# A nanobody against a DUF433 domain-containing protein

Target, a DUF433 domain-containing protein from Gammaproteobacteria: MQEDQLLKRITVDPAMFGGKPIIRGRRLAVEHVLGMLAAGDDIETLLEGYPWLQREDVLACLAHAHAPSQPANSNPTPNASESNPWK

Starting nanobody, numbered sequentially along its chain: EVQLVESGGGLVQAGGSLRLSCAASGFTVSKAVSYWYRQAPGKEREWVAAILRKGQPFYADSVKGRFTISRDNSKNTVYLQMNSLKPEDTAVYYCNVLIASSPGGFESYWGQGTQVTVSS

Predicted starting complex, target first:
């Protein structure tokens, strides 16, 4: 129930980041938040860097993940930059 | 190769407890953001809990106060302690991790899930 209300914080604007999911119409995509968390930033660091950002916005990003696509992303191109044939 | 294997699910009566484990290989759990999700029959997958790289935990309101996410770096394992279980907690529980892949990027990996069934 509250997860549904959290997810309403995730919006789309075709003019921003190519239509990627963003936070409440602002210039910060869900993937940017997830990338900062994956790089080791904590929530306090994010909130300091974006004064308008709320804890619930970060929770919305955490809740945004989708169902698993199948076994571990199929393993098809683990290193596309090195062996990418279309480069 | 990144792999996640969930275990610890089972059948339990309402009010009971279970501890789920997510054994990780191919990366160090302290360098990932780890999640638990669940999916009940006929429902969409929903987020349950997360633990950040520095160990900060977060919970969905539906489980706050009853579930605890934790991590044992020496065993490269993430746990979900589930107390005061209710029939509505019945679901397949999935472990998920986000791992930094490049500046500003990340990769997401999922386990196969473990069934939790709470009888009334």
């Amino acid at each position: 129930m509250q997860e549904d209300q959290l997810l309403k914080r995730i919006t789309v604007d075709p003019a921003m980041f190519g239509g990627k999911p963003i936070i409440r119409g602002r210039r910060l995509a869900v993937e940017h938040v997830l990338g900062m968390l994956a790089a080791g930033d904590d929530i306090e660091t994010l909130l300091e860097g974006y004064p308008w950002l709320q804890r619930e916005d970060v929770l919305a990003c955490l809740a945004h993940a989708h169902a698993p696509s199948q076994p571990a992303n199929s393993n098809p191109t683990p290193n596309a930059s090195e062996s990418n044939p279309w480069k | 190769e990144v792999q996640l294997v969930e275990s610890g699910g089972g059948l339990v009566q309402a009010g009971g407890s279970l501890r789920l484990s997510c054994a990780a290989s191919g990366f160090t759990v302290s360098k990932a953001v780890s999640y638990w999700y669940r999916q009940a029959p006929g429902k969409e997958r929903e987020w349950v809990a997360a633990i950040l790289r520095k160990g900060q935990p977060f919970y969905a309101d539906s489980v706050k106060g009853r579930f605890t996410i934790s991590r044992d770096n020496s065993k490269n394992t993430v746990y979900l302690q589930m107390n005061s279980l209710k029939p509505e907690d019945t679901a397949v529980y999935y472990c998920n991790v986000l791992i930094a892949s490049s500046p500003g990027g990340f990769e997401s990996y999922w386990g196969q899930g473990t069934q939790v069934t709470v009888s009334s």

All structures and verdicts here come from prediction, not from measured binding.

## 1. V33Y, Y35V and Q56S

Owing to V33Y, Y35V and Q56S, the modelled complex weakens greatly. In the parent (the best design so far), CDR1 residues Val33 and Tyr35 rest on target Leu37 and Leu62, while Gln56 in CDR2 hydrogen-bonds to target Glu44 and the Ile43 backbone. No reliable pose emerges, and the mutations' effects cannot be separated.

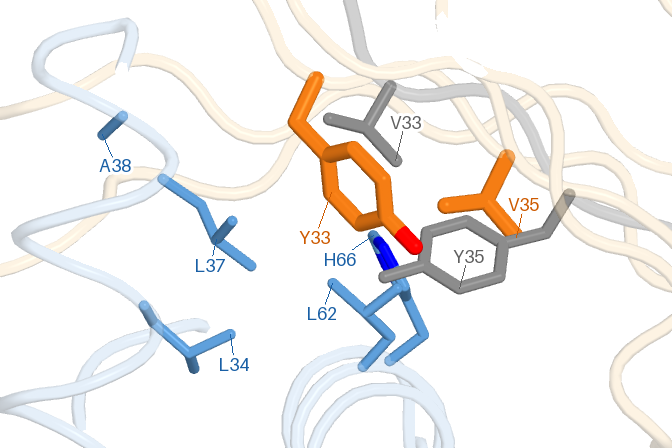
V33Y and Y35V near target Leu37 and Leu62, with old side chains gray, new ones orange and target residues blue. Each close-up shows one of several predicted models, with close polar atoms joined by dashes; the text follows the consensus of the predictions, so the two can differ.

## 2. F58T

Introducing F58T sharply lowers predicted affinity. The parent's Phe58, in CDR2, covers a hydrophobic patch formed by target Ile43, Leu59 and Leu62. Threonine is probably too small and polar to replace it, and the binder's placement becomes uncertain.

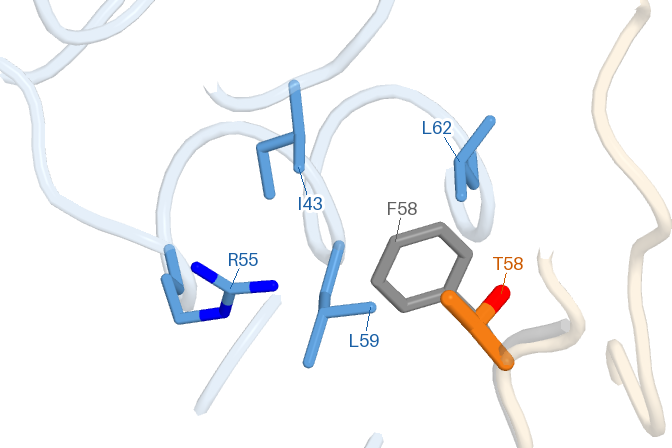
F58T, overlaid on the parent's pose, near target Ile43, Leu59 and Leu62.

## 3. L52V, F58H and F106I

Should L52V, F58H and F106I be made, recognition is expected to deteriorate severely. Leu52 in CDR2 normally meets target Leu37, and Phe106 in CDR3 lies against target Glu31, Leu34 and Gly35. Shrinking both while making position 58 polar plausibly erodes the packing, but no dependable pose confirms this.

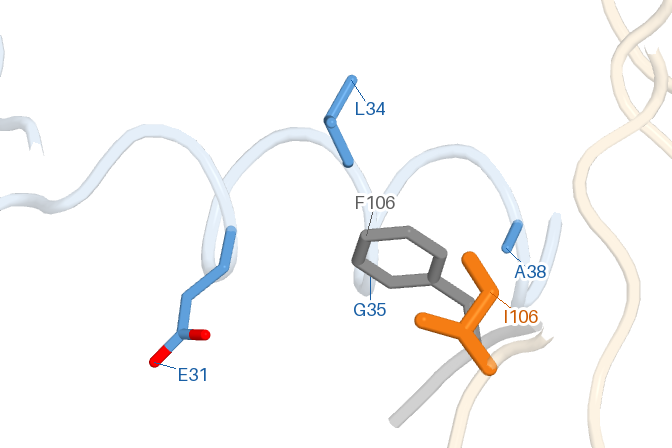
F106I, overlaid on the parent's pose, near target Glu31, Leu34 and Gly35.

## 4. L52W

Owing to L52W, the predicted complex is much weaker. The space beside target Leu37 accommodates leucine but may be too tight for an indole ring. The design finds no convincing fit.

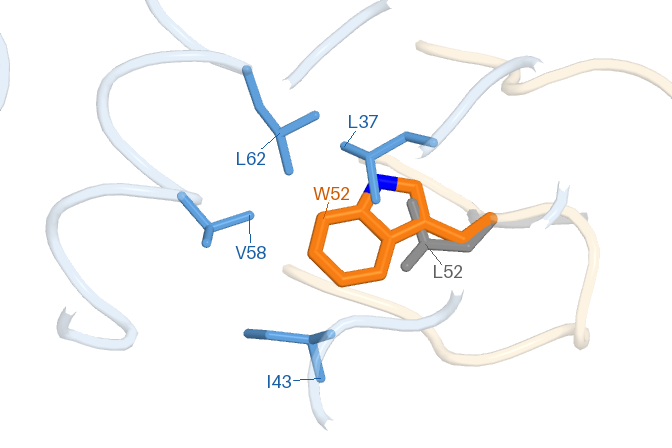
L52W, overlaid on the parent's pose, near target Leu37, Ile43 and Leu62.

## 5. F58L

Introducing F58L leaves predicted affinity about unchanged. Leucine still reaches target Ile43, Leu59 and Leu62, so an aromatic ring appears dispensable here. The binder shifts, and its framework Trp110 leaves target His66. The parent is retained.

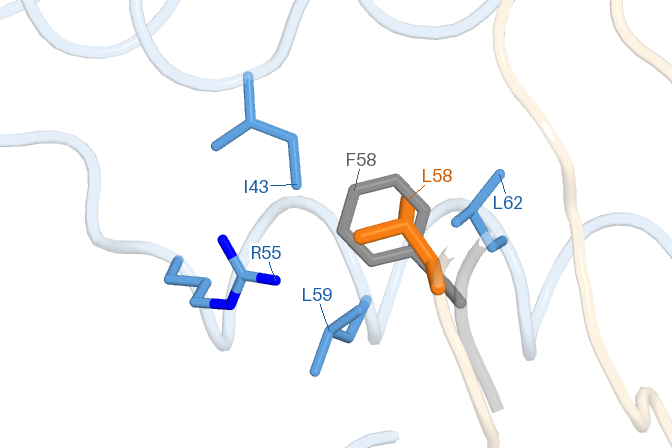
F58L near target Ile43, Leu59 and Leu62.

## 6. F58P, L98F and F106W

Should F58P, L98F and F106W be made, predicted recognition deteriorates. Proline removes the ring from the hydrophobic patch, while the CDR3 mutations enlarge two residues that share target Leu34. Lost packing or crowding could be responsible; the pose is too uncertain to tell.

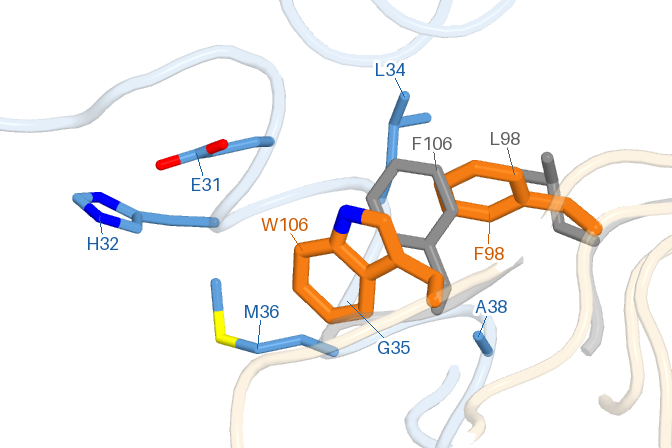
F106W and L98F, overlaid on the parent's pose, near target Glu31, Leu34 and Gly35.

## 7. F58M

Owing to F58M, the computed complex weakens, and no trustworthy pose remains. Methionine is nonpolar like phenylalanine and leucine, so the patch around target Leu59 seems to select for shape too, perhaps disfavoring a flexible, unbranched chain.

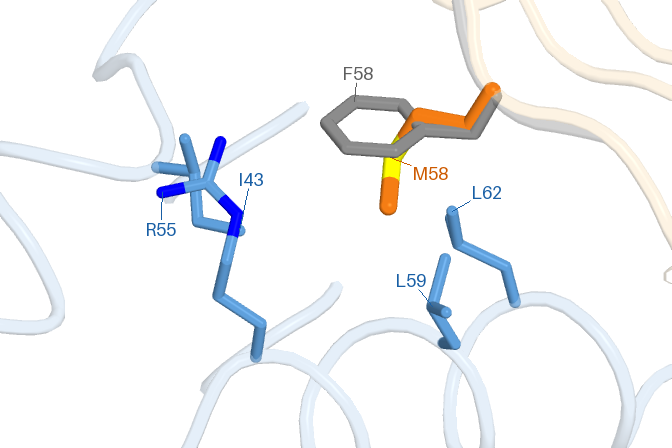
F58M, overlaid on the parent's pose, near target Ile43, Leu59 and Leu62.

## 8. Q56E

Introducing Q56E raises predicted affinity. The binder repositions, exchanging glutamine's hydrogen bonds to target Ile43 and Glu44 for a salt bridge with target Arg55. Glutamate has almost the same shape, so its charge is the likely advantage. This design becomes the parent.

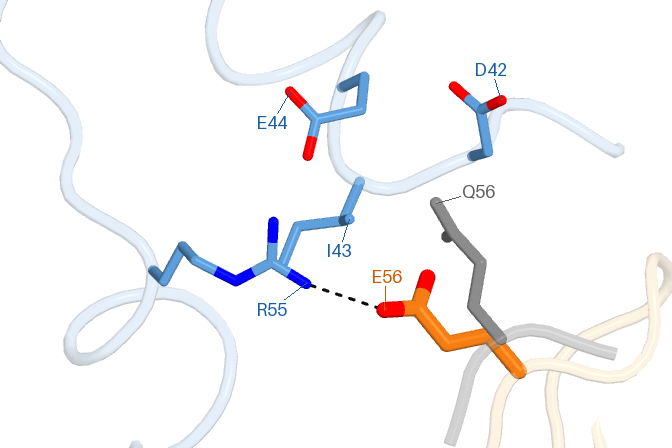
Q56E near target Ile43, Glu44 and Arg55.

## 9. E107S

Should E107S be made, predicted recognition improves. Neither residue at this CDR3 position touches the target consistently, so although the pose moves, contacts do not explain the gain. The new parent carries Q56E and E107S.

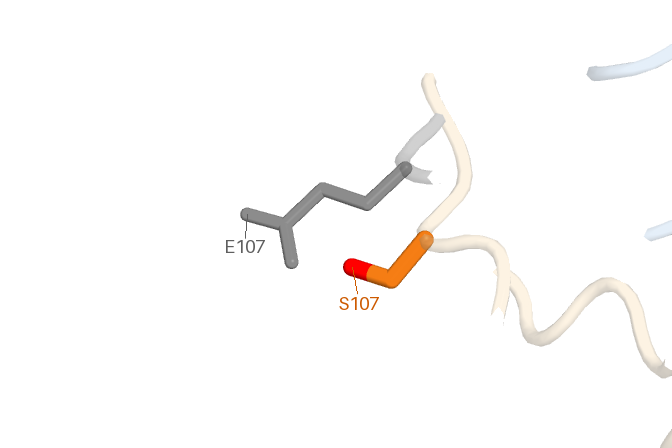
E107S, with no target residue close enough to draw.

## 10. F58L

Owing to F58L in this parent, the modelled complex holds about as before. Phe58 touches target Ile43, Arg55, Leu59 and Leu62; leucine keeps only Ile43 and Leu59, apparently enough. As the pose adjusts, binder Lys54 loses its salt bridge to target Asp42. The parent stands.

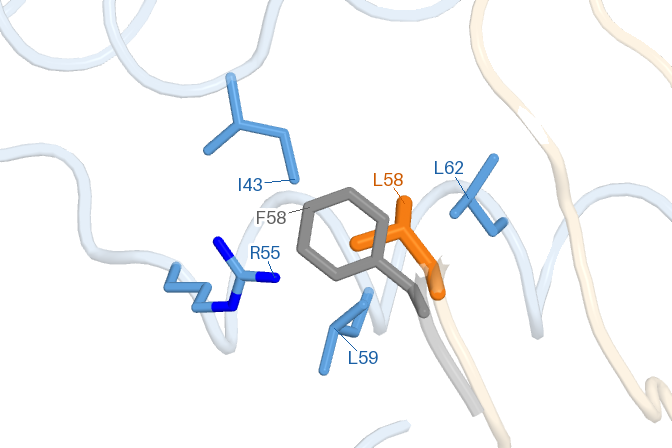
F58L near target Ile43, Arg55, Leu59 and Leu62.

## 11. R53V, L98V and F106T

Introducing R53V, L98V and F106T lowers predicted affinity. Arg53 in CDR2 hydrogen-bonds to the backbone of target Ala38 and Ala39 at a helix end, whereas valine merely leans on Ala38 and Gly40. Val98 and Thr106 both lose target Leu34 and only graze the surface. Any of these losses could outweigh the new contact between binder Val33 and target Ala38.

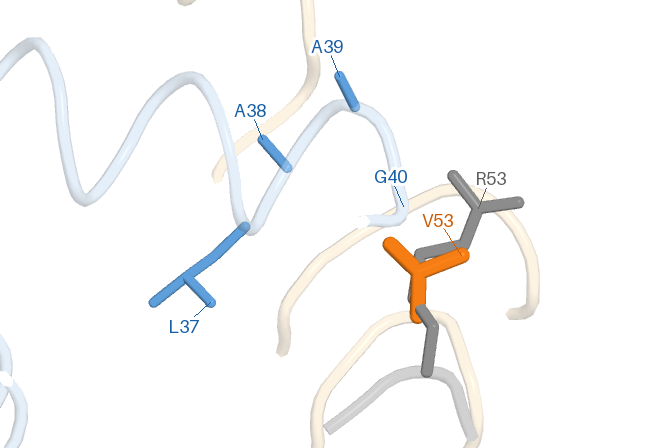
R53V near target Ala38, Ala39 and Gly40.

## 12. L98R

Should L98R be made, recognition is expected to continue essentially unaltered. Arginine trades leucine's packing against target Leu34 for a hydrogen bond to the target's Ala65 backbone. Binder Ala100 gains target Ala39, while binder Trp110 loses target His66. These exchanges seem to cancel, and the parent is kept.

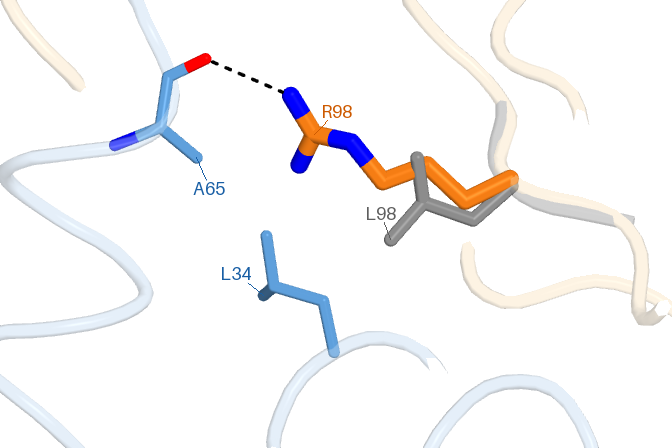
L98R near target Leu34 and Ala65, with the old binder overlaid on the new pose.

## 13. Y35E, L52E and A100D

Owing to Y35E, L52E and A100D, the predicted complex weakens drastically, with no credible pose. The parent's residues lie against target Leu62 and His66, Leu37, and Ala38, respectively. Burying carboxylates on this largely nonpolar surface probably costs hydration with little in return.

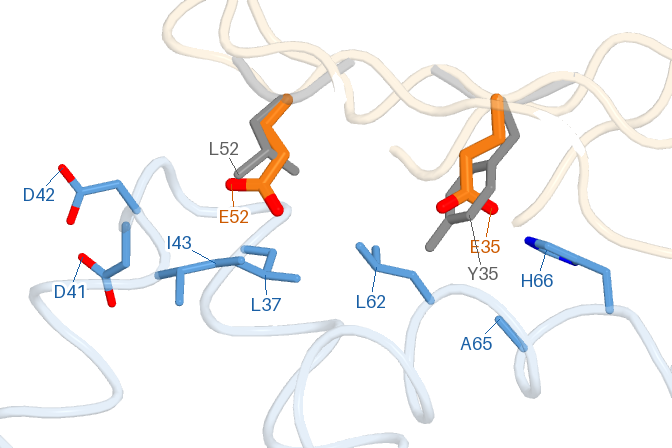
Y35E and L52E, overlaid on the parent's pose, near target Leu37, Asp42 and Leu62.

## 14. G104T, G105A and F106L

Introducing G104T, G105A and F106L into CDR3 decreases predicted affinity. The glycines' faint contacts with target Gly35 vanish, and Leu106 only brushes target Leu34, Gly35 and Ala38, where phenylalanine sat firmly on the helix. Either the missing ring or a stiffer loop may be responsible; new contacts from binder Val33 and Lys54 do not compensate.

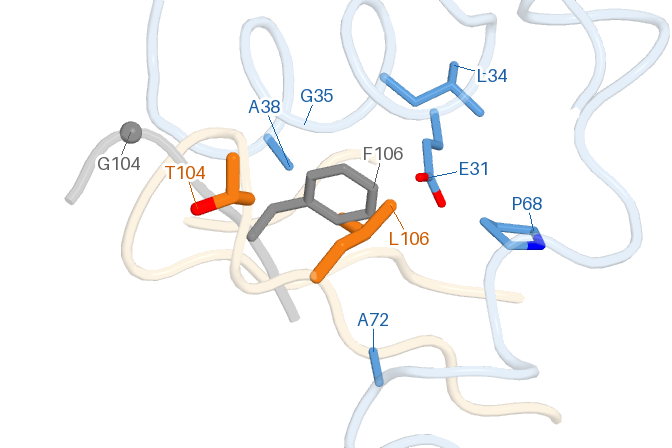
F106L and G104T near target Glu31, Leu34, Gly35 and Ala38.

## 15. P57T, F58L and L98R

Should P57T, F58L and L98R be made, predicted recognition improves greatly. Arg98 now both packs against target Leu34 and hydrogen-bonds to the Ala65 backbone, while Leu58 holds target Ile43 and Leu59. In the shifted pose, the binder's framework Glu44 hydrogen-bonds to target His66, its Trp47 moves from target Ala63 to Leu59, and its Leu52 meets target Asp42 as the Lys54 salt bridge breaks.

Position 57 makes no lasting contact either way. Since F58L and L98R are each neutral alone, removing proline may let CDR2 settle differently, or the mutations may cooperate; P57T is not tested alone. All three pass into the new parent.

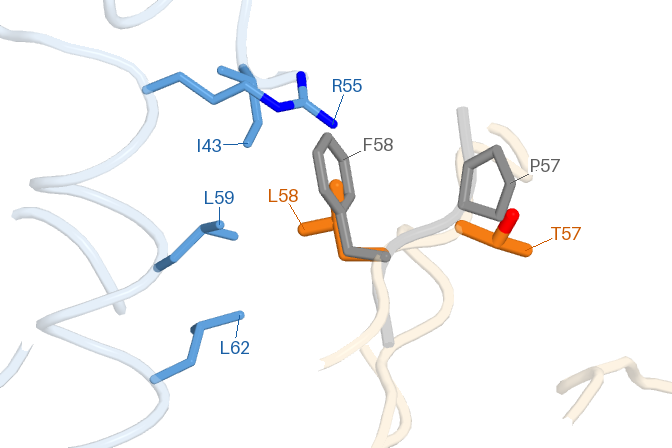
F58L and P57T near target Ile43, Arg55, Leu59 and Leu62.

## 16. P103Q

Owing to P103Q, the computed complex is neither clearly stronger nor weaker. Neither proline nor glutamine engages the target steadily from this CDR3 position, which may explain the tolerance. The parent is unchanged.

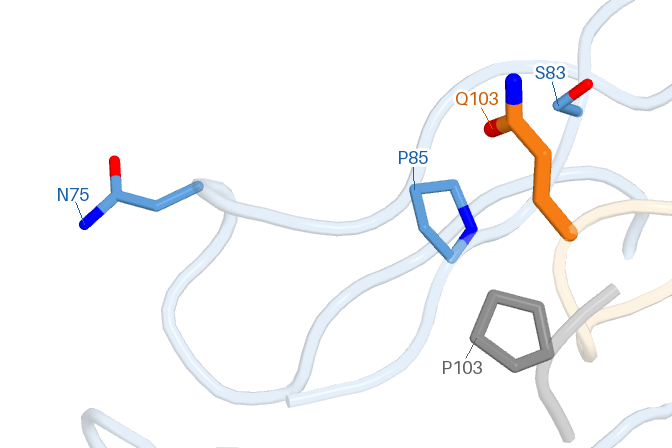
P103Q near target Asn75, Ser83 and Pro85.

## 17. G105Y

Introducing G105Y leaves predicted affinity much the same. The parent's glycine has no persistent partner, whereas tyrosine reaches Asn84 in the target's C-terminal tail as the pose shifts. Touching this polar, probably mobile segment seems to add little, and the mutation is not kept.

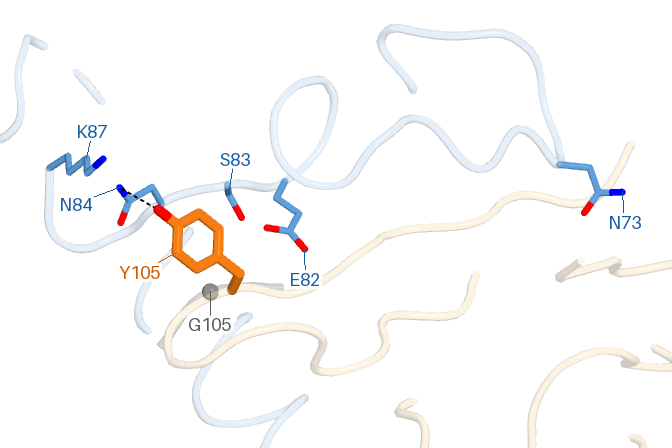
G105Y near target Glu82, Ser83 and Asn84.

## 18. Y35W

Should Y35W be made, recognition is predicted to deteriorate sharply. Tyr35 fits against target Leu62, where the broader tryptophan may not find room. The complex has no well-defined arrangement.

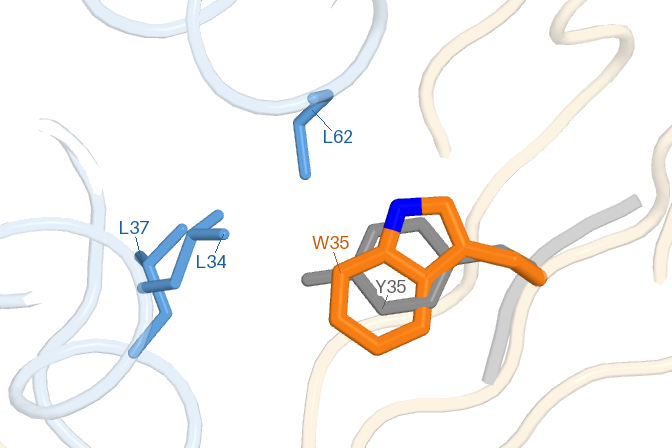
Y35W near target Leu34, Leu37 and Leu62.

## 19. R98L

Owing to R98L, the modelled complex weakens greatly. Leucine keeps target Leu34 but cannot hydrogen-bond to the Ala65 backbone. Binder Glu44 also loses its bond to target His66, though binder Trp47 regains target Ala63. Arginine, neutral in design 12, thus matters greatly alongside Thr57 and Leu58, probably by combining packing with a polar anchor.

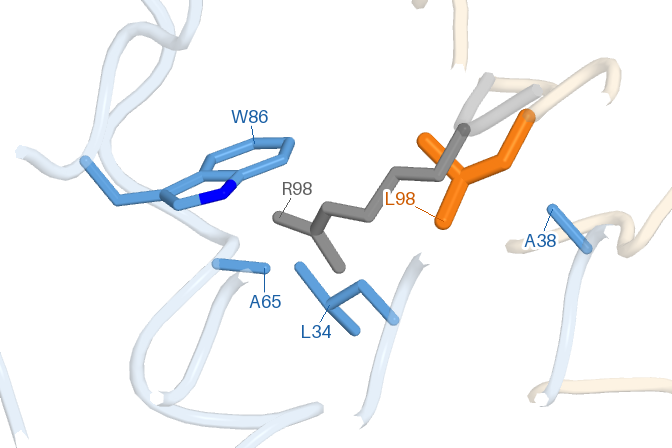
R98L near target Leu34 and Ala65.

## What the target wants from a binder

Design 15 is the best overall, with a confidently modelled interface predicted to be far better than the starting one. It carries Q56E, P57T, F58L, L98R and E107S.

Its sequence: EVQLVESGGGLVQAGGSLRLSCAASGFTVSKAVSYWYRQAPGKEREWVAAILRKGETLYADSVKGRFTISRDNSKNTVYLQMNSLKPEDTAVYYCNVRIASSPGGFSSYWGQGTQVTVSS

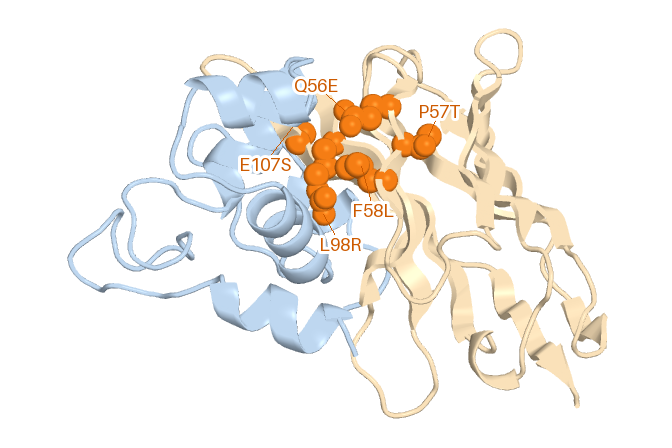
The whole final complex, with the target pale blue, the binder pale orange and side chains changed from the start as orange spheres.

The predictions favor closely fitted hydrophobic side chains on the target's helices: Tyr35 on target Leu62, Leu52 on target Leu37, and leucine or phenylalanine at 58 on target Ile43 and Leu59. Binder Val33, Ala100 and Phe106 and framework Tyr37, Trp47 and Trp110 extend this surface, though none is tested alone.

Among polar contacts, they favor Glu56 opposite target Arg55 and, with Thr57 and Leu58 present, Arg98 reaching the target's Ala65 backbone. Serine is preferred to glutamate at 107, for reasons the contacts do not reveal. Binder Arg53 also bonds to the target's backbone, while positions 103 and 105 tolerate the single mutations tried.

The predictions disfavor tryptophan at 35 or 52, threonine or methionine at 58, and combinations that shrink the residues around target Leu34 or put acids on the nonpolar face.